Student: The target is a phasin from a Pseudomonadota bacterium, and the site is helical and crowded with charges of both signs. How does an antibody Fv grip a surface where reaching for one charge can bring it close to another?

Tutor: It has to balance salt bridges and hydrogen bonds with packing against the carbon stems of long polar side chains. Nothing here is measured in a lab: the structures and the effect of each swap are computed predictions.

Student: These are the sequences, numbered sequentially along each chain.

Target: MVNNMDVQKLSQESLDRAMRWFGDWNKNWQAIANEISDYSKRSFEQSTKAFEKLLSAKSMEQAIEIQTDYARRACEDYLQEMTKLGNMYANFAKEVYKPLDTGN

Starting Fv: VH: EVQLQQSGAELVKPGASVKLSCKASGYTFDVHYMHWVKQRPGRGLEWIGRIFPALSTIKYNLKFKSKATLTVDKPSSTAYMQLSSLTSEDSAVYYCAREPGDIDDDNEYWGQGTTLTVSS VL: QAVVTQESALTTSPGETVTLTCRSSTGAVTKYDYANWVQEKPRHLFTGLIGGTTERFPGVPARFSGSLIGNKAALTITGAQTEDEAIYFCALEYLSTWVFGGGTKLTVL

Predicted starting complex, target first:
Amino acid sequence: MVNNMDVQKLSQESLDRAMRWFGDWNKNWQAIANEISDYSKRSFEQSTKAFEKLLSAKSMEQAIEIQTDYARRACEDYLQEMTKLGNMYANFAKEVYKPLDTGN
Amino acid sequence: EVQLQQSGAELVKPGASVKLSCKASGYTFDVHYMHWVKQRPGRGLEWIGRIFPALSTIKYNLKFKSKATLTVDKPSSTAYMQLSSLTSEDSAVYYCAREPGDIDDDNEYWGQGTTLTVSS
Amino acid sequence: QAVVTQESALTTSPGETVTLTCRSSTGAVTKYDYANWVQEKPRHLFTGLIGGTTERFPGVPARFSGSLIGNKAALTITGAQTEDEAIYFCALEYLSTWVFGGGTKLTVL
């Protein structure tokens, strides 16, 4: 019957949209997880860089400069990362509430 | 798209001060480092300093510490560099440049440059 | 303060591999000097190429690569093209301060 085929086609189209929506949703979560991982890696590298420079410091003044620079950069990079993650979450929220494009 | 639009060319007299501007768009201004660079013909590039707008934390090249003052206006997404006690040595093209680190655009971006001419 | 030294000029031909170098007066260039490479084309067109010594920025052609060779940072262009004729600057980082080299004028004939 034409009505049964129309119902099956509509159900398949709804399933296809749901699968794409979940695929996009999953990609957004992976992007957030990857960014957190990347930030953690960069933070560790900056800590290692600062530690190695401290081992090479030739004066107390140089050691203080190295520690001060590390602390300042760490604060700045933290604010950058929180803003970056906040933007990613806000963008993801927009995708969830975005008006449906019926695929046309 | 990230854009850095710098102010127009300046002609000033020795001893004066000038304030150069760099209008940023296409990214979150407050949390990206902004650098300033000087270019004179035959002298290559000289790094002046950088500012992190959210905290207004600045690092200067020691050579420019008494010459340049970096500030920002966060509401207008504009970075400024004031150059004081101008001499002919300050005649150059000055650039702003954004350090990489944006979510959607991990590139280094440069403004078009502002030509400063200091003459009597 | 450190002085960063680059070749003043290099000439290459299309398809050739050319290496530009970046030397520090204070010692060997390491991965912690965070060498940054930028290209200047006519009308003050600056394009970032490499950051963090080896990290190619998005959209930069794969023929550009950054490395450490000996005690220097190096920018290698594998298979140079005529549009690569430009001035190339390197910069090295120490404690959030940067020092640029004098620039290398690359001519592609």
């Amino acid at each position: 019957m034409v009505n049964n085929m129309d119902v099956q086609k509509l159900s398949q189209e709804s399933l296809d949209r749901a699968m794409r929506w979940f695929g996009d949703w999953n990609k957004n979560w992976q992007a957030i997880a990857n960014e957190i991982s990347d930030y953690s890696k960069r933070s560790f590298e900056q800590s290692t860089k600062a530690f190695e420079k401290l081992l090479s410091a030739k004066s107390m003044e140089q050691a203080i400069e190295i520690q001060t620079d590390y602390a300042r950069r760490a604060c700045e990079d933290y604010l950058q990362e929180m803003t970056k993650l906040g933007n990613m979450y806000a963008n993801f929220a927009k995708e969830v509430y975005k008006p449906l494009d019926t695929g046309n | 798209e990230v854009q850095l639009q710098q102010s127009g060319a300046e002609l000033v007299k020795p001893g004066a001060s000038v304030k150069l501007s760099c209008k940023a768009s296409g990214y979150t201004f407050d949390v990206h480092y902004m650098h300033w660079v000087k270019q004179r013909p035959g002298r290559g590039l000289e790094w002046i300093g950088r500012i992190f707008p959210a905290l207004s934390t600045i690092k200067y090249n020691l050579k420019f510490k008494s010459k340049a003052t970096l500030t920002v206006d966060k509401p207008s997404s504009t970075a400024y560099m004031q150059l004081s006690s101008l001499t002919s040595e300050d005649s150059a093209v000055y650039y702003c440049a954004r350090e990489p680190g944006d979510i959607d655009d991990d590139n280094e971006y440069w403004g078009q440059g502002t030509t400063l001419t200091v003459s009597s | 303060q450190a002085v960063v030294t680059q070749e003043s000029a290099l000439t290459t031909s299309p398809g050739e591999t050319v290496t530009l170098t970046c030397r520090s007066s204070t010692g060997a260039v390491t991965k912690y000097d965070y060498a940054n490479w930028v290209q200047e084309k006519p009308r003050h067109l600056f394009t970032g190429l490499i950051g963090g010594t080896t990290e190619r920025f998005p959209g930069v052609p794969a023929r550009f690569s950054g490395s450490l060779i000996g005690n220097k940072a190096a920018l290698t262009i594998t298979g140079a093209q005529t549009e690569d004729e430009a001035i190339y600057f390197c910069a090295l980082e120490y404690l959030s301060t940067w020092v640029f080299g004098g620039g290398t004028k690359l001519t592609v004939l």

Binder residues carry VH or VL, and all others are the target's. Each step builds on the parent, the best design so far. If the binder carried VH Arg50Val + VH Gly101Ile, would its binding get stronger?

Tutor: Yes, it is predicted to, and this becomes the parent. VH Val50 gives up the arginine's salt bridge to Glu76, while VH Ile101 packs against Gln80, which glycine only grazed. VH Lys59 also trades an awkward approach to Arg72 for a salt bridge with Asp69. Added packing and better charge pairing may outweigh the lost bridge, though neither swap can claim the credit alone.

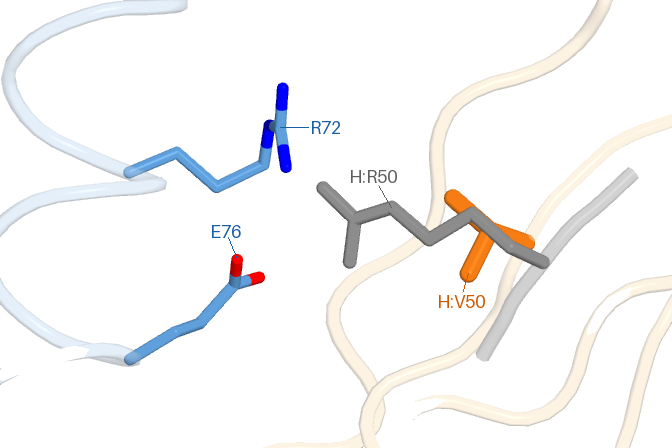
VH Arg50Val near Arg72 and Glu76, with the old side chain gray, the new one orange and target residues blue. Each close-up shows one of several predicted models, with close polar atoms joined by dashes; the discussion ignores those that don't recur across predictions.

Student: Does VH Phe52His + VL Leu95Phe strengthen the hold?

Tutor: No, predicted binding gets far weaker, with no reliable pose. In the parent, VH Phe52 lies against Glu76, Leu79 and Gln80, and VL Leu95 against Gln46, Asp69 and Arg73. Histidine may be too polar for the first spot, or phenylalanine too bulky for the second.

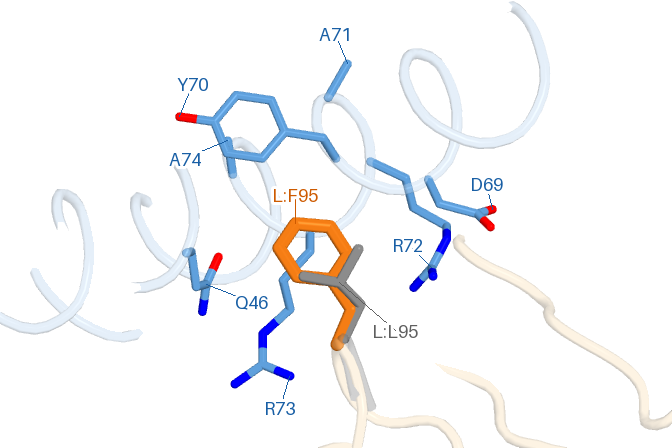
VL Leu95Phe laid onto the parent's pose, near Gln46, Asp69, Tyr70 and Arg73.

Student: Would replacing the parent with VH Ala54Met + VL Tyr32Arg improve our hit?

Tutor: No, it is a predicted setback. VH Met54 packs on Leu79, which alanine hardly reached. VL Arg32 keeps the tyrosine's contact with Glu45, loses Lys49, and adds Thr48 and a salt bridge to Glu52. Meanwhile VH Leu55 slips off Cys75 and Glu76. Those losses may matter, but the contacts give no clear explanation.

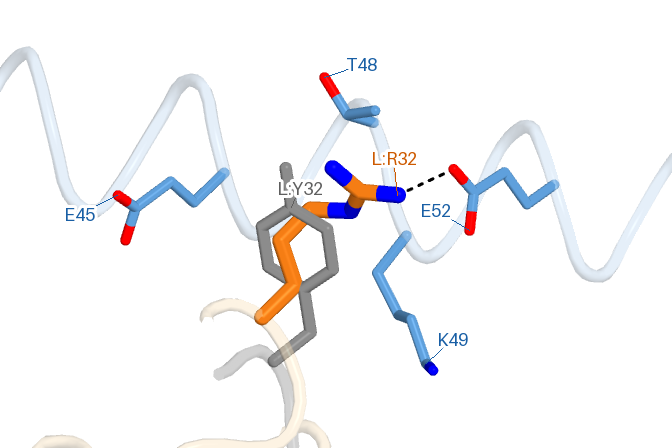
VL Tyr32Arg beside Glu45, Thr48, Lys49 and Glu52.

Student: Would you expect VL Tyr32Ile to help the binder engage?

Tutor: Yes, it should help, and it is carried forward. Isoleucine packs on Glu45 and Lys49 just as tyrosine did, so the ring and hydroxyl seem unnecessary. A compact aliphatic group may fit those stems better and let the binder settle: salt bridges appear from VH Glu99 to Arg73 and from VH Asp102 to Arg42, although the latter aspartate also nears Asp38.

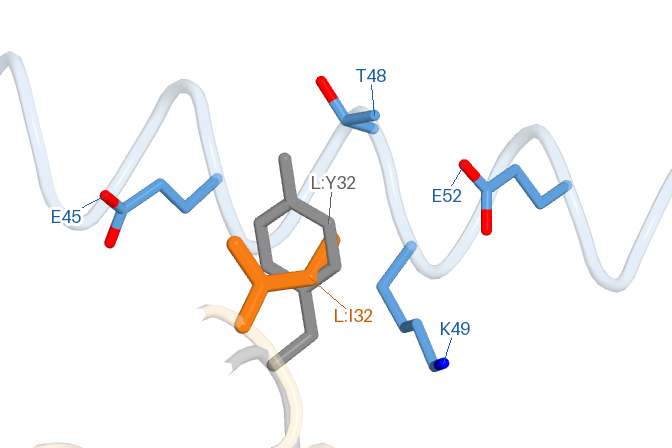
VL Tyr32Ile with Glu45, Thr48, Lys49 and Glu52.

Student: With VH Phe52Met + VL Tyr94Val, would binding get stronger?

Tutor: No, it is predicted to weaken. VH Met52 keeps Glu76 but touches Leu79 in place of Gln80. VL Val94 loses the tyrosine's packing on Lys49 and Lys53, and VH Asp102 loses a bridge to Lys84. Flat rings cover long side chains well, and losing either could be the cost.

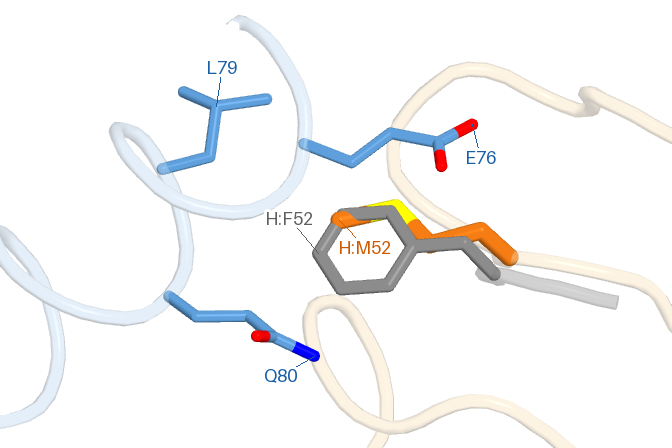
VH Phe52Met beside Glu76, Leu79 and Gln80.

Student: Does VH Thr57His + VH Asp104Glu tighten the grip?

Tutor: No, modelled binding gets weaker. VH His57 retains threonine's packing on Arg72 and hydrogen bond to Glu76, and adds packing on Glu76. VH Glu104 stays near the like charge of Asp38, as aspartate did. So little changes that the contacts don't account for the decline.

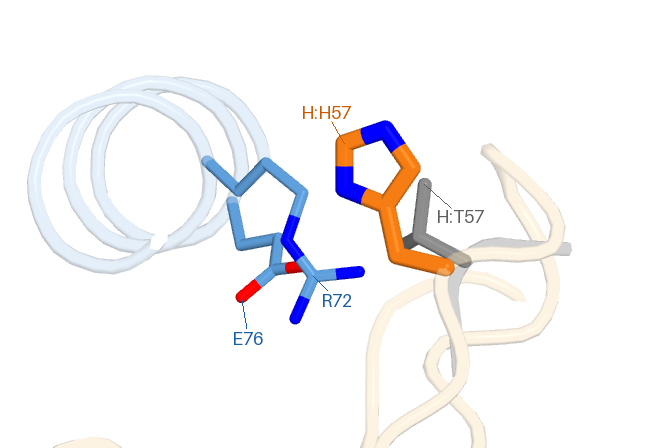
VH Thr57His next to Arg72 and Glu76.

Student: Would the VH Asp105Gln variant improve on the parent?

Tutor: No, it is a lateral change in the predictions, so the parent stays. The aspartate bridges to Lys84 but also sits near Glu35, while glutamine makes no lasting contact. An attraction and a repulsion disappear together, and they plausibly cancel.

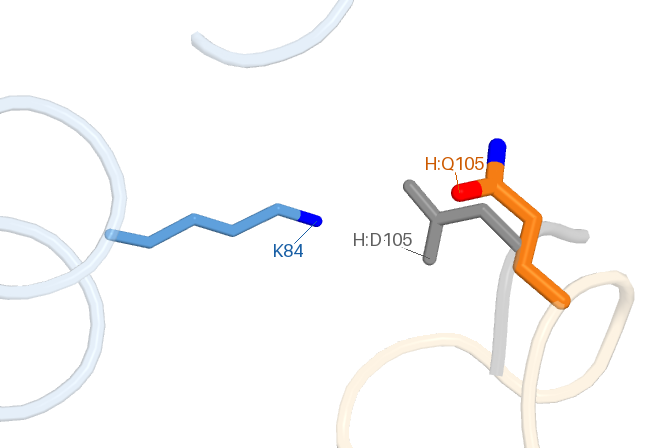
VH Asp105Gln with Lys84.

Student: Would you expect VH Phe52Ile to help?

Tutor: No, it should hinder engagement severely, and no dependable pose emerges. This swap stands alone, so the loss belongs to this position. Isoleucine is hydrophobic too, but its branched shape probably cannot reproduce the ring's flat packing across Glu76 and Gln80.

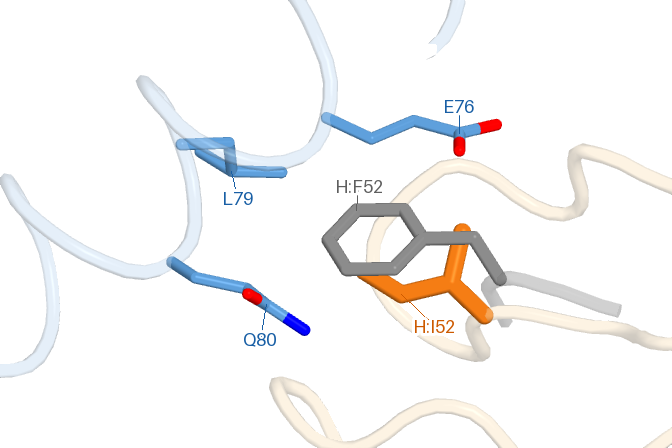
VH Phe52Ile near Glu76, Leu79 and Gln80.

Student: If the binder carried VH Tyr33Leu + VH Phe52Tyr, would it bind more strongly?

Tutor: No, predicted binding falls sharply, leaving no trustworthy pose. The parent's VH Tyr33 hydrogen bonds to Arg73, Glu76 and Asp77 and packs on the first two. Leucine's side chain cannot make such bonds. The hydroxyl added at VH 52 could also crowd the ring's place on Glu76 and Gln80, so the cause stays open.

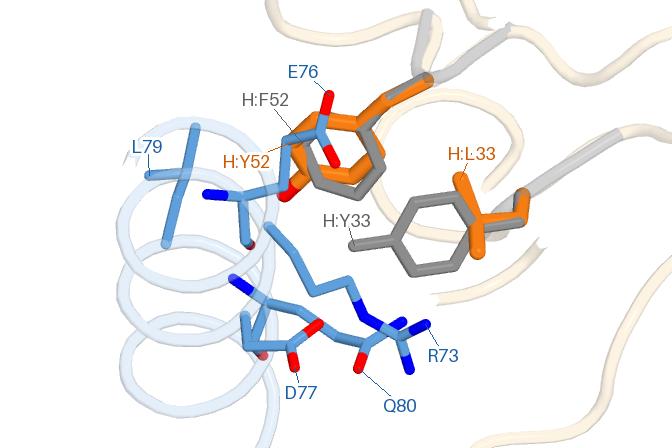
VH Tyr33Leu + VH Phe52Tyr laid onto the parent's pose, near Arg73, Glu76, Asp77, Leu79 and Gln80.

Student: Does VL Asp33Trp strengthen the hold?

Tutor: No, predicted binding stays roughly where it was, and the swap is dropped. The aspartate's bridge to Lys49 goes, and tryptophan finds no steady partner. VH Lys59 also loses its bridge to Asp69, but VL Lys31 gains one to Glu52, and VL Ile32 shifts from Lys49 to Glu52. That rearrangement may compensate.

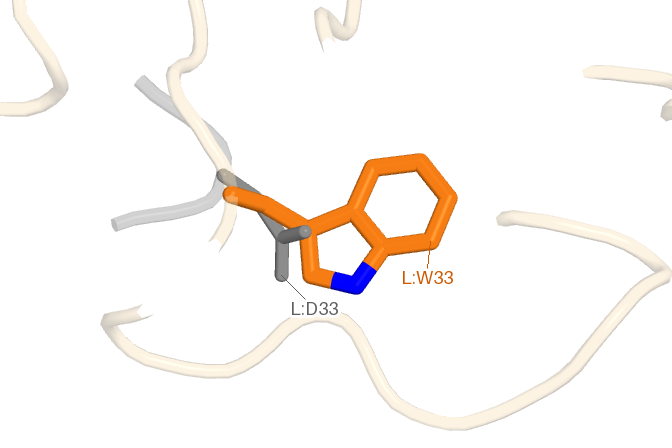
VL Asp33Trp, with the old binder laid onto the new pose and no target residue close enough to draw.

Student: Would moving to VH Tyr33Met + VH Leu55Pro improve our hit?

Tutor: No, the prediction is a large setback with no credible pose. Methionine lacks the hydroxyl that tyrosine offers around Arg73, Glu76 and Asp77. Proline removes the leucine that packs on Glu76 and Leu79, and may distort its loop. Either could be enough.

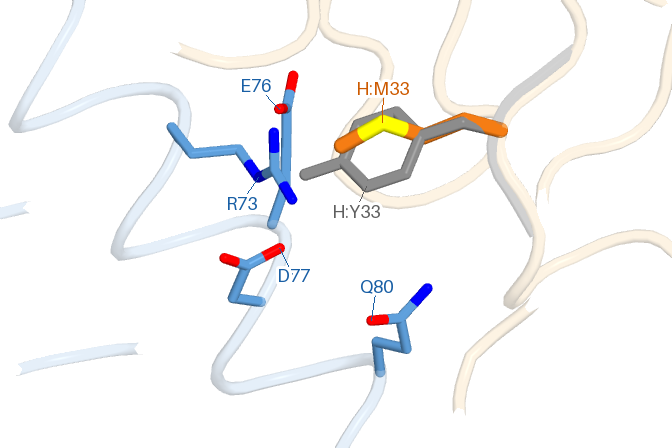
VH Tyr33Met laid onto the parent's pose, by Arg73, Glu76, Asp77 and Gln80.

Student: Should VH Lys59Leu + VH Asp102Ile help the binder engage?

Tutor: No, it is expected to hinder engagement greatly, and the pose becomes uncertain. In the parent, VH Lys59 bridges to Glu65 and Asp69, while VH Asp102 bridges to Arg42 and Lys84, though it lies near Glu35 and Asp38. Hydrocarbon side chains can replace none of those bridges, and losing both sets may be too much.

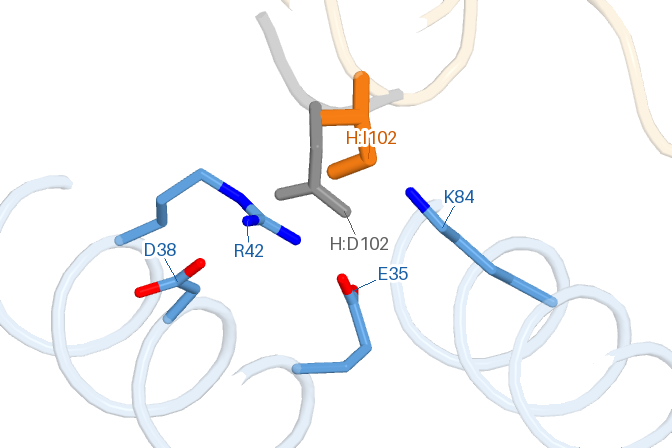
VH Asp102Ile among Glu35, Asp38, Arg42 and Lys84.

Student: With VH Ile101Ala + VH Asp102Tyr, would binding get stronger?

Tutor: No, it is predicted to stay about the same, so we keep the parent. VH Ala101 holds Gln80 but loses Lys84. VH Tyr102 packs on Arg42, shedding the aspartate's bridges and repulsions together. That charge therefore seems dispensable, which casts suspicion on VH Lys59Leu in the previous step, although isoleucine at VH 102 might simply fit poorly.

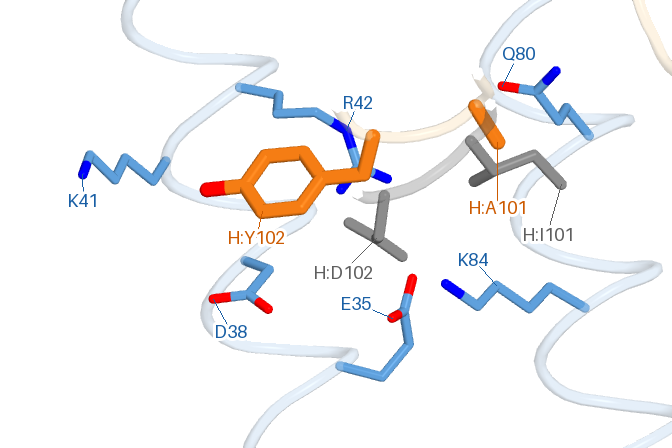
VH Ile101Ala + VH Asp102Tyr near Glu35, Asp38, Lys41, Arg42, Gln80 and Lys84.

Student: Does VH Asp104Gln + VL Tyr94Leu strengthen the grip?

Tutor: No, computed binding hardly moves, and the parent stands. VH Gln104 removes a like charge near Asp38, while VL Leu94 loses the packing on Lys49 and Lys53. VL Glu93 picks up a bridge to Lys49 as VH Glu99 loses its bridge to Arg73. Gains may offset losses, and the ring at VL 94 appears replaceable in this setting.

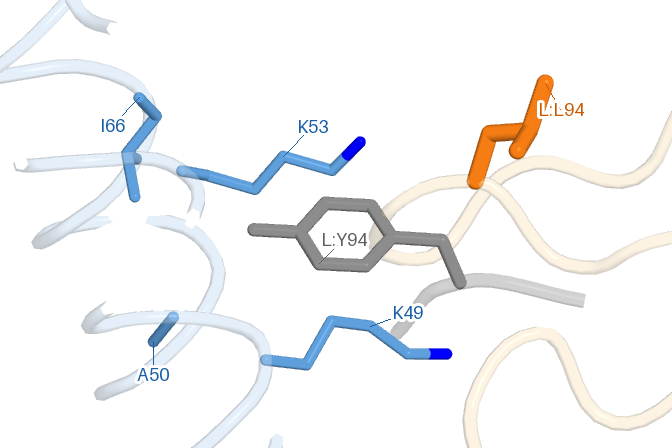
VL Tyr94Leu with Lys49, Ala50, Lys53 and Ile66.

Student: Would VH Ile101Val + VL Thr97Val improve on the parent?

Tutor: Yes, it is a predicted improvement, and both swaps are kept. VH Val101 still packs on Gln80 but leaves Lys84, and VH Lys59 gains packing on Arg72. VL 97 has no steady target contact before or after. A subtle change in loop seating is possible, but the contacts neither explain the gain nor separate the swaps.

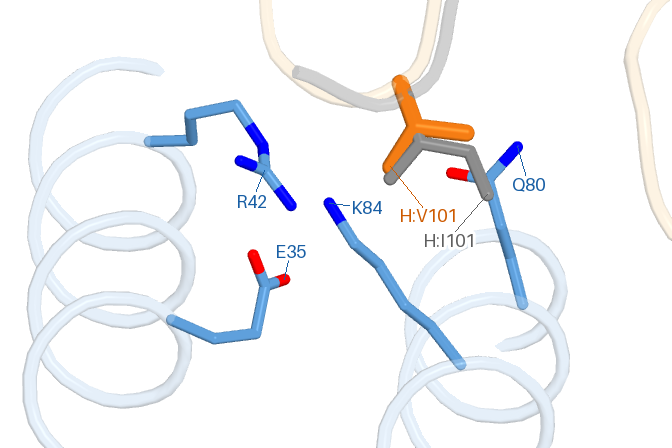
VH Ile101Val near Glu35, Arg42, Gln80 and Lys84.

Student: Which design is best overall?

Tutor: That one, with VH Arg50Val + VH Gly101Val + VL Tyr32Ile + VL Thr97Val relative to the start. Its predicted binding is far better, and its interface is modelled with confidence.

Final Fv: VH: EVQLQQSGAELVKPGASVKLSCKASGYTFDVHYMHWVKQRPGRGLEWIGVIFPALSTIKYNLKFKSKATLTVDKPSSTAYMQLSSLTSEDSAVYYCAREPVDIDDDNEYWGQGTTLTVSS VL: QAVVTQESALTTSPGETVTLTCRSSTGAVTKIDYANWVQEKPRHLFTGLIGGTTERFPGVPARFSGSLIGNKAALTITGAQTEDEAIYFCALEYLSVWVFGGGTKLTVL

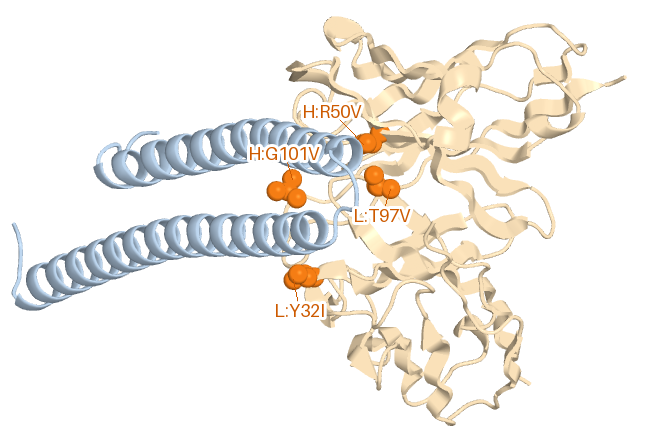
The final complex, with the target pale blue, the binder pale orange and side chains that differ from the start as orange spheres.

Student: So what does this target want from a binder?

Tutor: The predictions favor a core around Arg73, Glu76, Leu79 and Gln80. Phenylalanine at VH 52 has the clearest support, since every variant replacing it fares worse, including a lone swap. They also favor keeping VH Tyr33 for hydrogen bonds, VH Leu55 and VL Leu95 for packing, and VH Lys59 facing Glu65 and Asp69, though each of these changes only in pairs.

Around that core, they favor modest aliphatic side chains: isoleucine at VL 32 against Glu45 and Lys49 and, less certainly, valine at VH 101 against Gln80. Salt bridges from VH Asp102, VH Asp105 and VL Asp33 look negotiable. Avoid disturbing the core's rings, and avoid counting on a salt bridge without checking the like charges beside it.